# A nanobody against an acyl carrier protein

The starting design was a 126-residue nanobody directed at an acyl carrier protein from Sphingomonadales. Every verdict on binding came from a prediction of the interface, so structures and outcomes alike were computed, not measured.

Target sequence: MTDRQPIFDSVLSQIAPFNKKGVELTEATTFAGDLEWDSLTVMDFVAAIEDEFDIIITMNMQAEIETVGQLVDAVAKLKG

Starting design: QVQLVESGGALVQPGGSLRLSCAASGFTVSGYVMRWYRQAPGKEREWVAAIAGPRARTTYEDSVKGRFTISRDDARNTVYLQMNSLKPEDTAVYYCAAEELGDLVDLRGGEDPDHWGQGTQVTVSS

Here is the predicted structure of the unmutated complex.
């Protein structure tokens, strides 16, 4: 059983360098809408997540992940 | 059809170096997570290193970090493991394994790779 909370905390820490507007981060926070990330920022963030967790996230999967919670869920399921 | 053939295993002295090769046929290595595993006598098989994706992302088990380097030659459809500063503890049969690259993939050791090689013996002894 993989503990979800450490993954959530790590994802939040990886968002912080890109959170220029200081948006409050919750499970429901969207990358495009709430954080207002452009495609280059998404690419840089995805690379940081891939490095942190030793995973690969394809473009298809990136398109399906819209919120912080969805990303955490995906990583937790993969690690569990 | 699908084959993974390891080669390059040998007897070497401590501190020595070896390069293992894994020649793949029946699939393109850049479309897979390619991994090296090893199994010492009386021990469970353990993951050693992985290389995957179009950018050849790599990761390593802690005990080999800095000593082993995994690489990939897409033109030859071959994966390599360069092993430096070899220790007696590195003695094992080394296996190449392949897992099809999915939409979300964990690079560290998997339980059920799609394909396994036959293995090549590495012995580190004085």
């Amino acid at each position: 059983m993989t503990d979800r909370q450490p993954i959530f905390d790590s994802v939040l820490s990886q968002i912080a360098p890109f959170n220029k507007k200081g948006v409050e981060l919750t499970e429901a926070t969207t990358f495009a809408g709430d954080l207002e990330w452009d495609s280059l920022t998404v690419m840089d963030f995805v690379a940081a997540i891939e490095d942190e967790f030793d995973i690969i996230i394809t473009m298809n999967m990136q398109a399906e992940i819209e919120t912080v919670g969805q990303l955490v869920d995906a990583v937790a399921k993969l690690k569990g | 059809q699908v084959q993974l053939v390891e080669s390059g295993g040998a007897l070497v002295q401590p501190g020595g170096s070896l390069r293992l090769s894994c020649a793949a046929s029946g699939f393109t290595v850049s479309g897979y997570v390619m991994r090296w595993y090893r199994q010492a006598p009386g021990k469970e098989r353990e993951w050693v290193a992985a290389i995957a994706g179009p950018r050849a992302r790599t990761t390593y088990e802690d005990s080999v970090k800095g000593r082993f380097t995994i690489s990939r030659d897409d033109a030859r459809n071959t994966v390599y493991l360069q092993m430096n500063s070899l220790k007696p503890e590195d003695t094992a049969v080394y296996y190449c394994a392949a897992e099809e690259l999915g939409d979300l993939v964990d690079l560290r050791g998997g339980e059920d790779p799609d394909h396994w090689g036959q293995g090549t013996q590495v012995t580190v002894s004085s």

Residues are numbered sequentially along each chain, without an antibody scheme. The binder's CDR3 loop lay along target residues Asp54 to Thr58, making backbone hydrogen bonds through Asp103, Val105 and Leu107. Binder Leu104 rested on a hydrophobic patch, and Asp106 paired with target Lys79. From CDR2, Arg57 reached target Glu50 and Asp51, while Thr59 joined CDR3's Arg108 at target Asp54.

## The CDR3 edge and its neighbours

Trial 1 made the swap Val105Trp, at a residue whose backbone was hydrogen-bonded to that of target Ile56. For the binder in complex with the target, this was predicted to be a strongly affinity-reducing change. The variant could not be placed with confidence. The large indole ring may have been hard to accommodate where the backbones met.

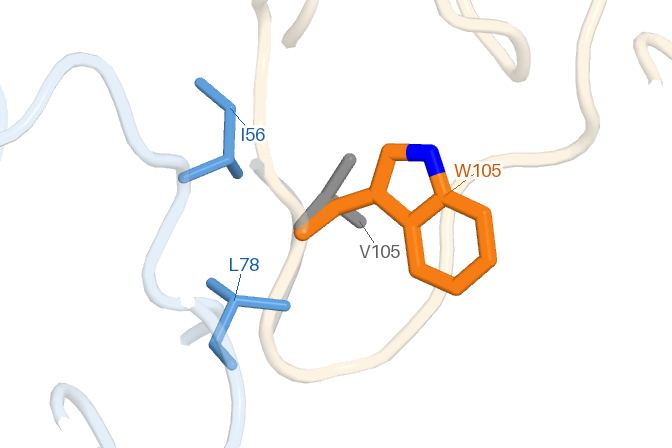
Val105Trp beside target Ile56 and Leu78, with the old side chain in gray, the new one in orange and target residues in blue. Here and below, any dashes link polar atoms that lie close in one sampled model; the text follows the consensus of the predictions, so the two can differ.

Trial 2 tried Gly53Met + Leu101Tyr. Binder Gly53 had no consistent contact with the target, while Leu101 lay against target Ile56. The predicted binding call was a large loss. No reliable pose emerged. Tyrosine might have crowded Ile56, or replacing glycine might have strained CDR2, but the effects could not be separated.

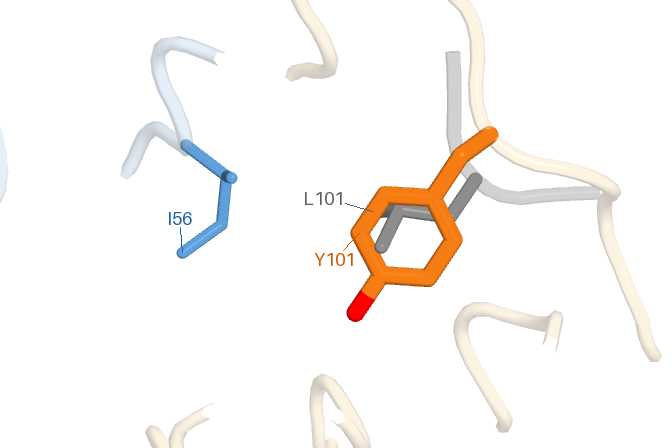
Leu101Tyr next to target Ile56.

Trial 3 introduced Leu107Tyr. The leucine touched target Asp54, Ile55 and Ile56 and shared a backbone hydrogen bond with Asp54. The swap amounted to a steep downgrade in modelled binding. The binder's placement became uncertain, possibly because a long, flat ring fitted this surface less well than a branched aliphatic chain.

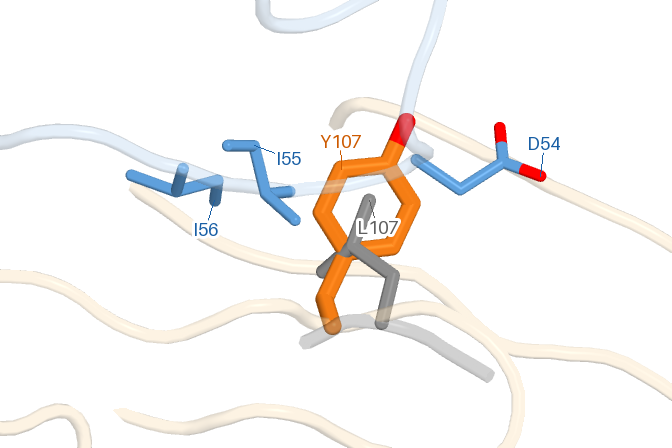
Leu107Tyr laid onto the earlier design's pose, with target Asp54, Ile55 and Ile56.

Trial 4 combined Asp106Leu + Glu111Asp. Binder Asp106 lay against target Leu78 and formed a salt bridge with Lys79, whereas Glu111 had no lasting contact. In the prediction, the variant behaved as a badly compromised binder. It had no dependable pose. Losing the charge partner for Lys79 was a plausible cause, although neither swap was tested alone.

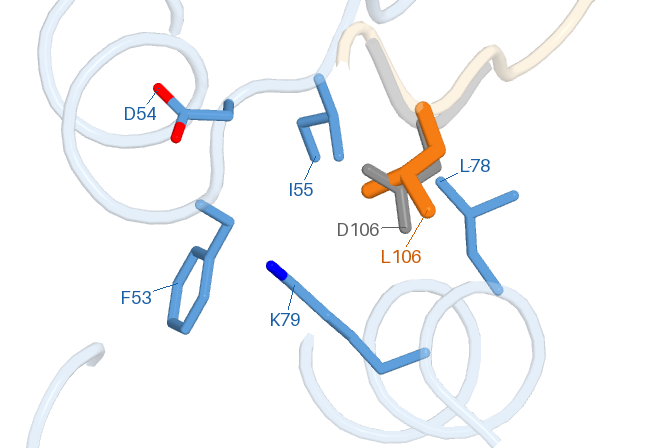
Asp106Leu among target Phe53, Asp54, Ile55, Leu78 and Lys79.

Trial 5 made Leu104Asp + Leu107Trp. Binder Leu104 sat against target Ile57, Met61, Ala74 and Leu78, and Leu107 covered target Asp54 to Ile56. The mutant's computed classification was strongly affinity-reducing. No contacts could be assigned reliably. Burying a carboxylate among hydrophobic groups is generally costly, and tryptophan may have been too bulky, so either swap could have contributed.

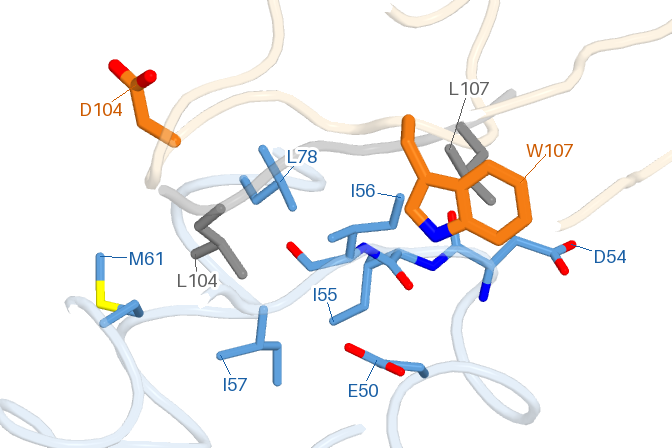
Leu104Asp + Leu107Trp laid onto the earlier design's pose, near target Asp54 to Ile57, Met61 and Leu78.

## CDR2 at the acidic helix, with CDR3 alongside

Trial 6 tested Arg57Ser + Leu101Glu. Binder Arg57 formed salt bridges with target Glu50 and Asp51, and both old residues touched target Ile56. The pair was predicted to reduce affinity sharply. The complex was left without a clear arrangement. Removing a positive charge while adding a negative one probably suited this acidic target poorly.

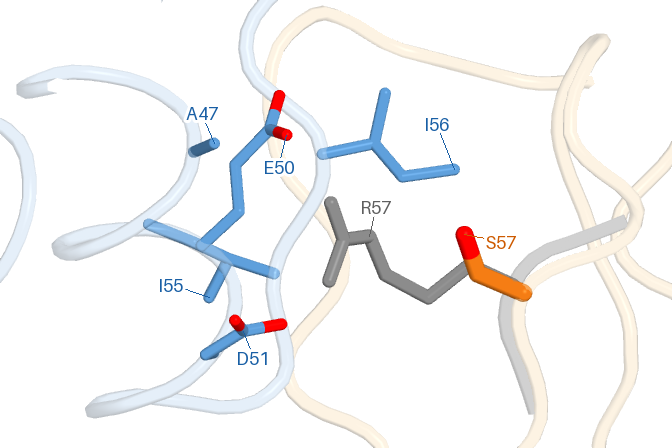
Arg57Ser laid onto the earlier design's pose, with target Ala47, Glu50, Asp51, Ile55 and Ile56.

Trial 7 applied Arg57Lys + Leu107Tyr, changing the arginine paired with target Glu50 and Asp51 and the leucine over target Asp54 to Ile56. The computed call on binding was a heavy loss. There was no trustworthy pose. Leu107Tyr had produced a large predicted loss alone, so this trial said little about lysine.

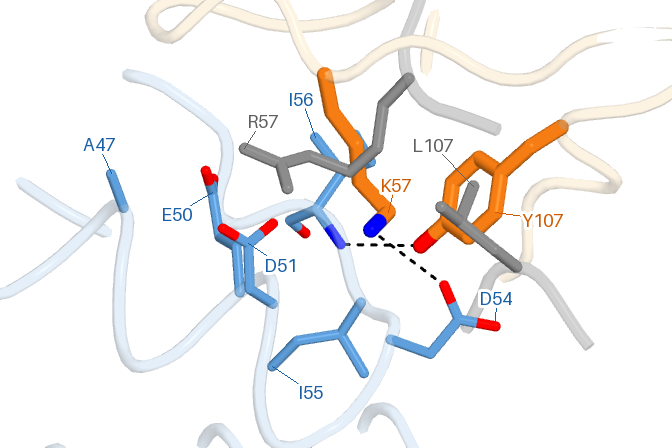
Arg57Lys + Leu107Tyr near target Glu50, Asp51 and Asp54 to Ile56.

Trial 8 made Arg57Asn + Asp103Gln, still on the starting design. Binder Arg57 touched target Ile56 and paired with Glu50 and Asp51. Binder Asp103 touched target Met61 and hydrogen-bonded to Thr58 through both backbone and side chain. The pair came out as an upgrade to predicted binding and became the working design.

Asn57 kept the Ile56 contact without the salt bridges. Gln103 kept the backbone bonds and the Met61 contact but lost the side-chain bond to Thr58. Elsewhere, binder Ala52 now met target Ile56, and binder Arg55 settled against target Ala47, hydrogen-bonding to its backbone. A shorter residue at 57 may have let CDR2 sit closer, although neither swap could be credited alone.

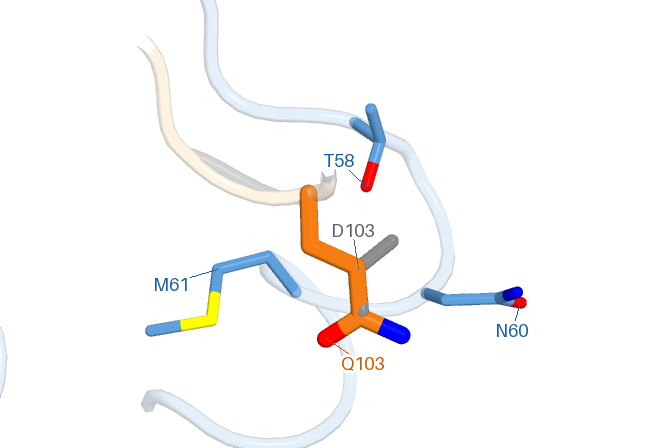
Asp103Gln beside target Thr58, Asn60 and Met61.

Trial 9 put Val105Leu into the new working design, at the residue paired through its backbone with target Ile56. The variant behaved in the model as a much weaker binder. The backbone bond remained, so the contacts did not explain the drop. Valine branches at its beta carbon and favors an extended backbone, which leucine may have supported less well.

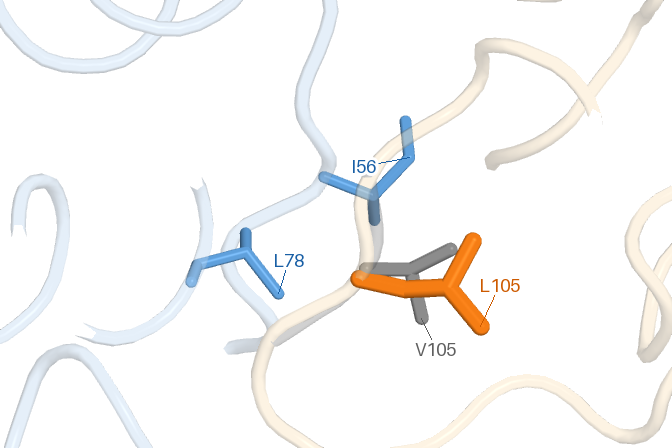
Val105Leu with target Ile56 and Leu78.

Trial 10 tried Arg55His + Asn57Val. In the working design, Arg55 formed salt bridges with target Glu50 and Asp51 besides its contacts with Ala47, and Asn57 touched target Ile56. The prediction classified the mutant as greatly affinity-reducing. His55 only rested against Ala47, while Val57 touched Glu50 and Ile56. Histidine is shorter than arginine and mostly uncharged, so the lost salt bridges and hydrogen bond were a likely cause, though valine may have shared the blame.

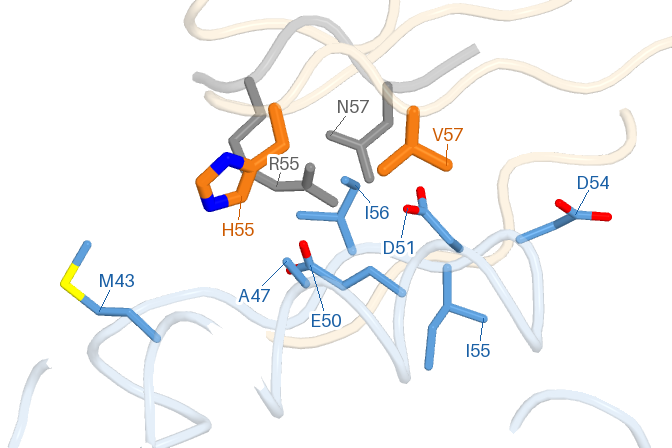
Arg55His + Asn57Val near target Ala47, Glu50, Asp51 and Ile56.

## CDR3 between target Glu64 and Lys79

Trial 11 made Gln103Arg. The glutamine lay against target Met61 and held Thr58 through backbone hydrogen bonds. In the modelled complex, this was an affinity-enhancing change. Arg103 preserved those contacts and added a salt bridge to target Glu64. Its length and positive charge probably accounted for the gain, and it joined Asn57 in the working design.

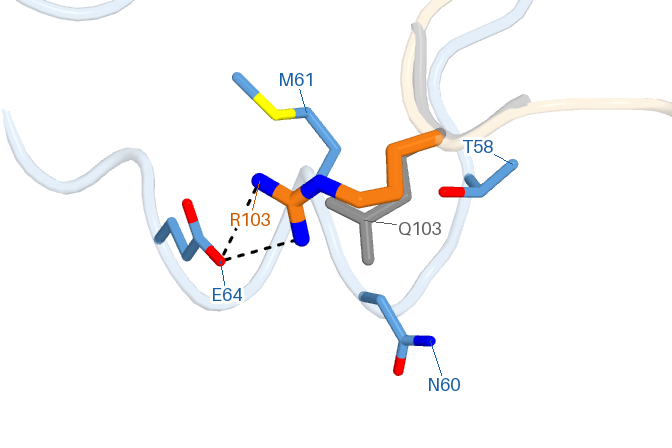
Gln103Arg with target Thr58, Asn60, Met61 and Glu64.

Trial 12 introduced Val105Asp, again at the backbone partner of target Ile56. The call for predicted binding was a large loss. Asp105 kept the backbone bond, but binder Arg55 lost its hydrogen bond to target Ala47. Aspartate favors extended strands less than valine does, and a small change in CDR3 may have altered how CDR2 sat.

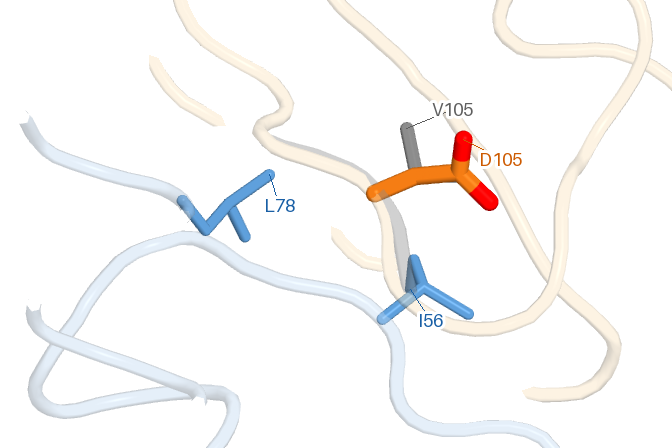
Val105Asp beside target Ile56 and Leu78.

Trial 13 tested Asp106Ala, where the aspartate touched target Leu78 and paired with Lys79. This was a major downgrade to expected binding. Ala106 retained only the Leu78 contact, and the binder shifted on the target. Together with trial 4, this suggested that the salt bridge helped hold the loop in position.

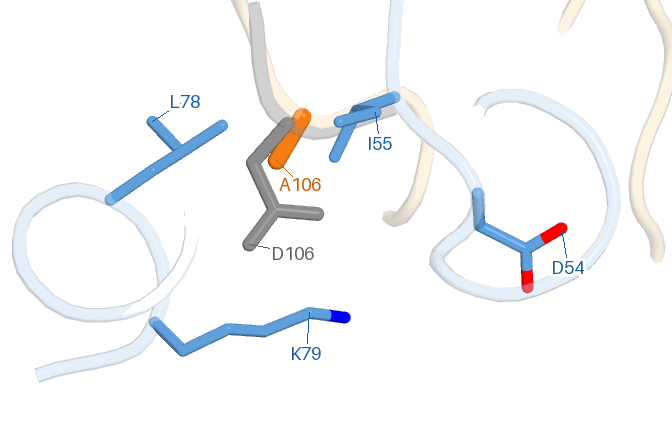
Asp106Ala among target Asp54, Ile55, Leu78 and Lys79.

Trial 14 repeated Val105Trp, now alongside Asn57 and Arg103. The valine still shared its backbone bond with target Ile56. The variant was modelled as a severely compromised binder. As in trial 1, no convincing pose was found, which suggested that the swaps elsewhere had not made the large ring any easier to accommodate.

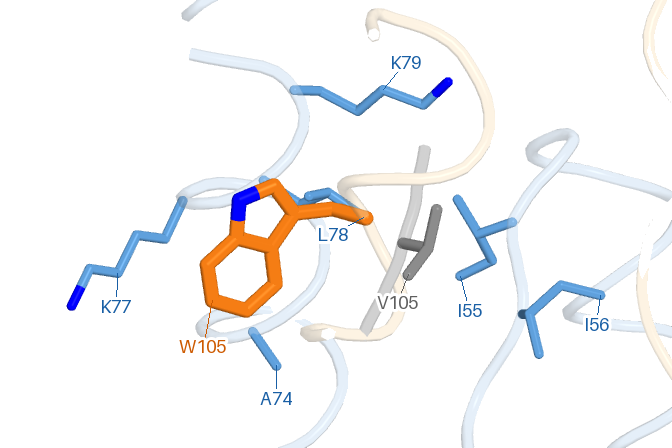
Val105Trp laid onto the earlier design's pose, near target Ile56, Ala74, Lys77 and Leu78.

## The hydrophobic patch and its rim

Trial 15 made Leu104Val, shortening the side chain that met target Ile57, Met61, Ala74 and Leu78. Its predicted classification was strongly affinity-reducing. The binder could no longer be positioned reliably. Since valine is also hydrophobic, the patch appeared to need leucine's reach and shape as well.

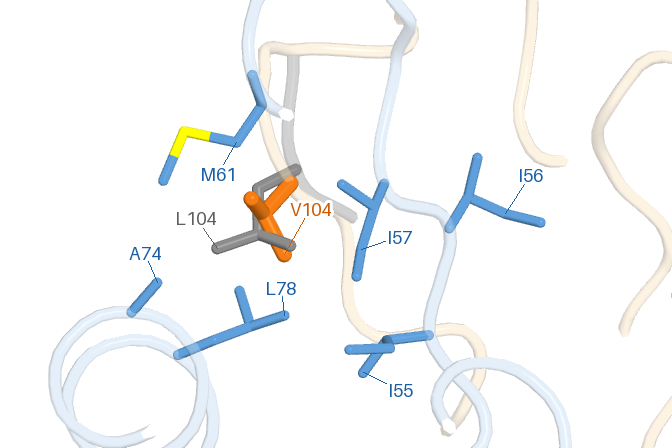
Leu104Val facing target Ile57, Met61, Ala74 and Leu78.

Trial 16 tried Leu104Tyr, replacing the leucine on that same patch with an aromatic residue. This change was computed to lower affinity greatly. The pose was again unresolved. Tyrosine may have been too large and rigid, or its hydroxyl too polar, for a site that seemed closely matched to leucine.

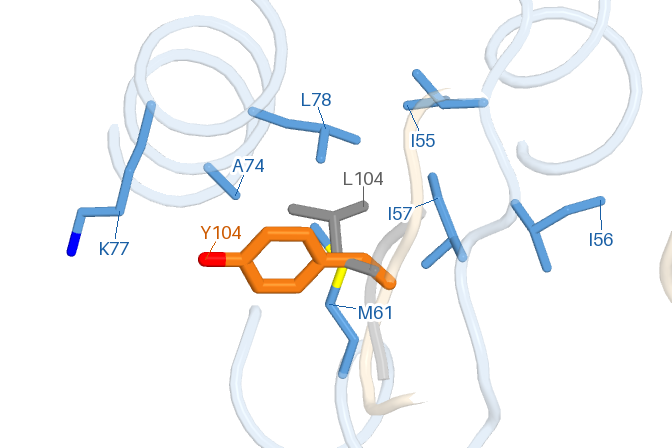
Leu104Tyr with target Ile57, Met61, Ala74, Lys77 and Leu78.

Trial 17 combined Asn57Arg + Leu104Arg. In the working design, Asn57 touched target Ile56 and hydrogen-bonded to Glu50, while Leu104 occupied the hydrophobic patch. The modelled binding call was a large loss. No firm pose was available. A charge on the patch was the likelier problem, given the other results at 104, but restoring Arg57 beside Arg55 could also have mattered.

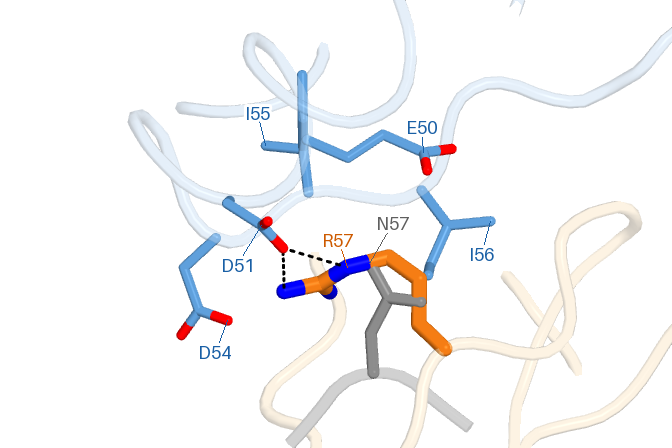
Asn57Arg near target Glu50, Asp51 and Asp54 to Ile56.

Trial 18 made Arg103Tyr. The arginine had backbone bonds to target Thr58, contact with Met61 and a salt bridge with Glu64. The swap read as a downgrade to predicted binding, though milder than the other losses. Tyr103 kept the Thr58 and Met61 contacts and also touched target Asn60, but that apparently did not repay the missing salt bridge.

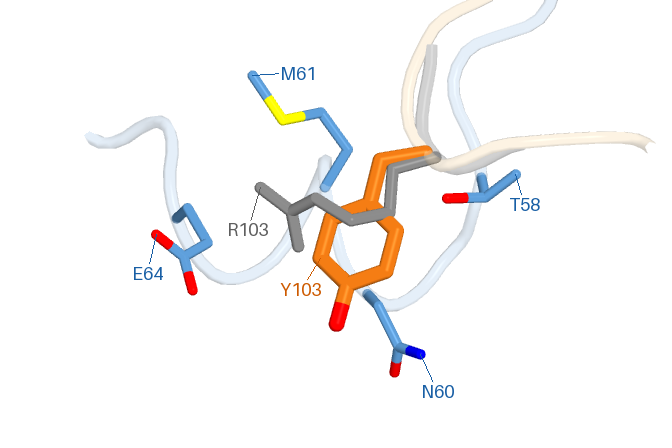
Arg103Tyr beside target Thr58, Asn60, Met61 and Glu64.

## The whole interface

The best design was the one from trial 11, which differed from the start by Arg57Asn + Asp103Arg. Its predicted binding was far better than that of the starting design, and its interface was modelled with confidence.

Final design: QVQLVESGGALVQPGGSLRLSCAASGFTVSGYVMRWYRQAPGKEREWVAAIAGPRANTTYEDSVKGRFTISRDDARNTVYLQMNSLKPEDTAVYYCAAEELGRLVDLRGGEDPDHWGQGTQVTVSS

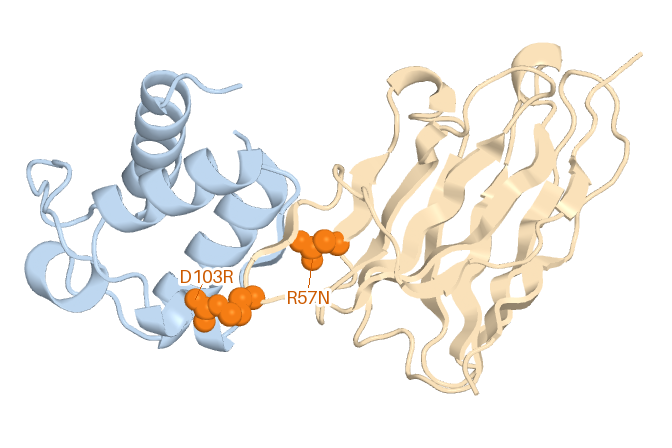
The final complex, with the target in pale blue, the binder in pale orange and the side chains that differ from the start as orange spheres.

The predictions favored a binder whose CDR3 backbone paired with target Asp54, Ile56 and Thr58, with closely fitted side chains along it. They preferred leucine at 104 for the patch of target Ile57, Met61, Ala74 and Leu78, compact beta-branched valine at 105, and leucine at 107. Binder Ala52, Asn57 and Leu101 gathered around target Ile56.

Around that core, the predictions favored complementary charges: binder Arg103 for target Glu64, Asp106 for target Lys79, and Arg55 for target Glu50 and Asp51. Small, polar Asn57 fitted this arrangement, although positions 55 and 57 were never changed alone. Binder Thr59 and Arg108 held target Asp54 but went untested.

The predicted losses argued against aromatic rings at 104, 105 and 107, and against removing the final design's salt bridges. Even exchanging leucine and valine at 104 or 105 was costly, so this target appeared to need a particular shape at those positions as well as hydrophobic character.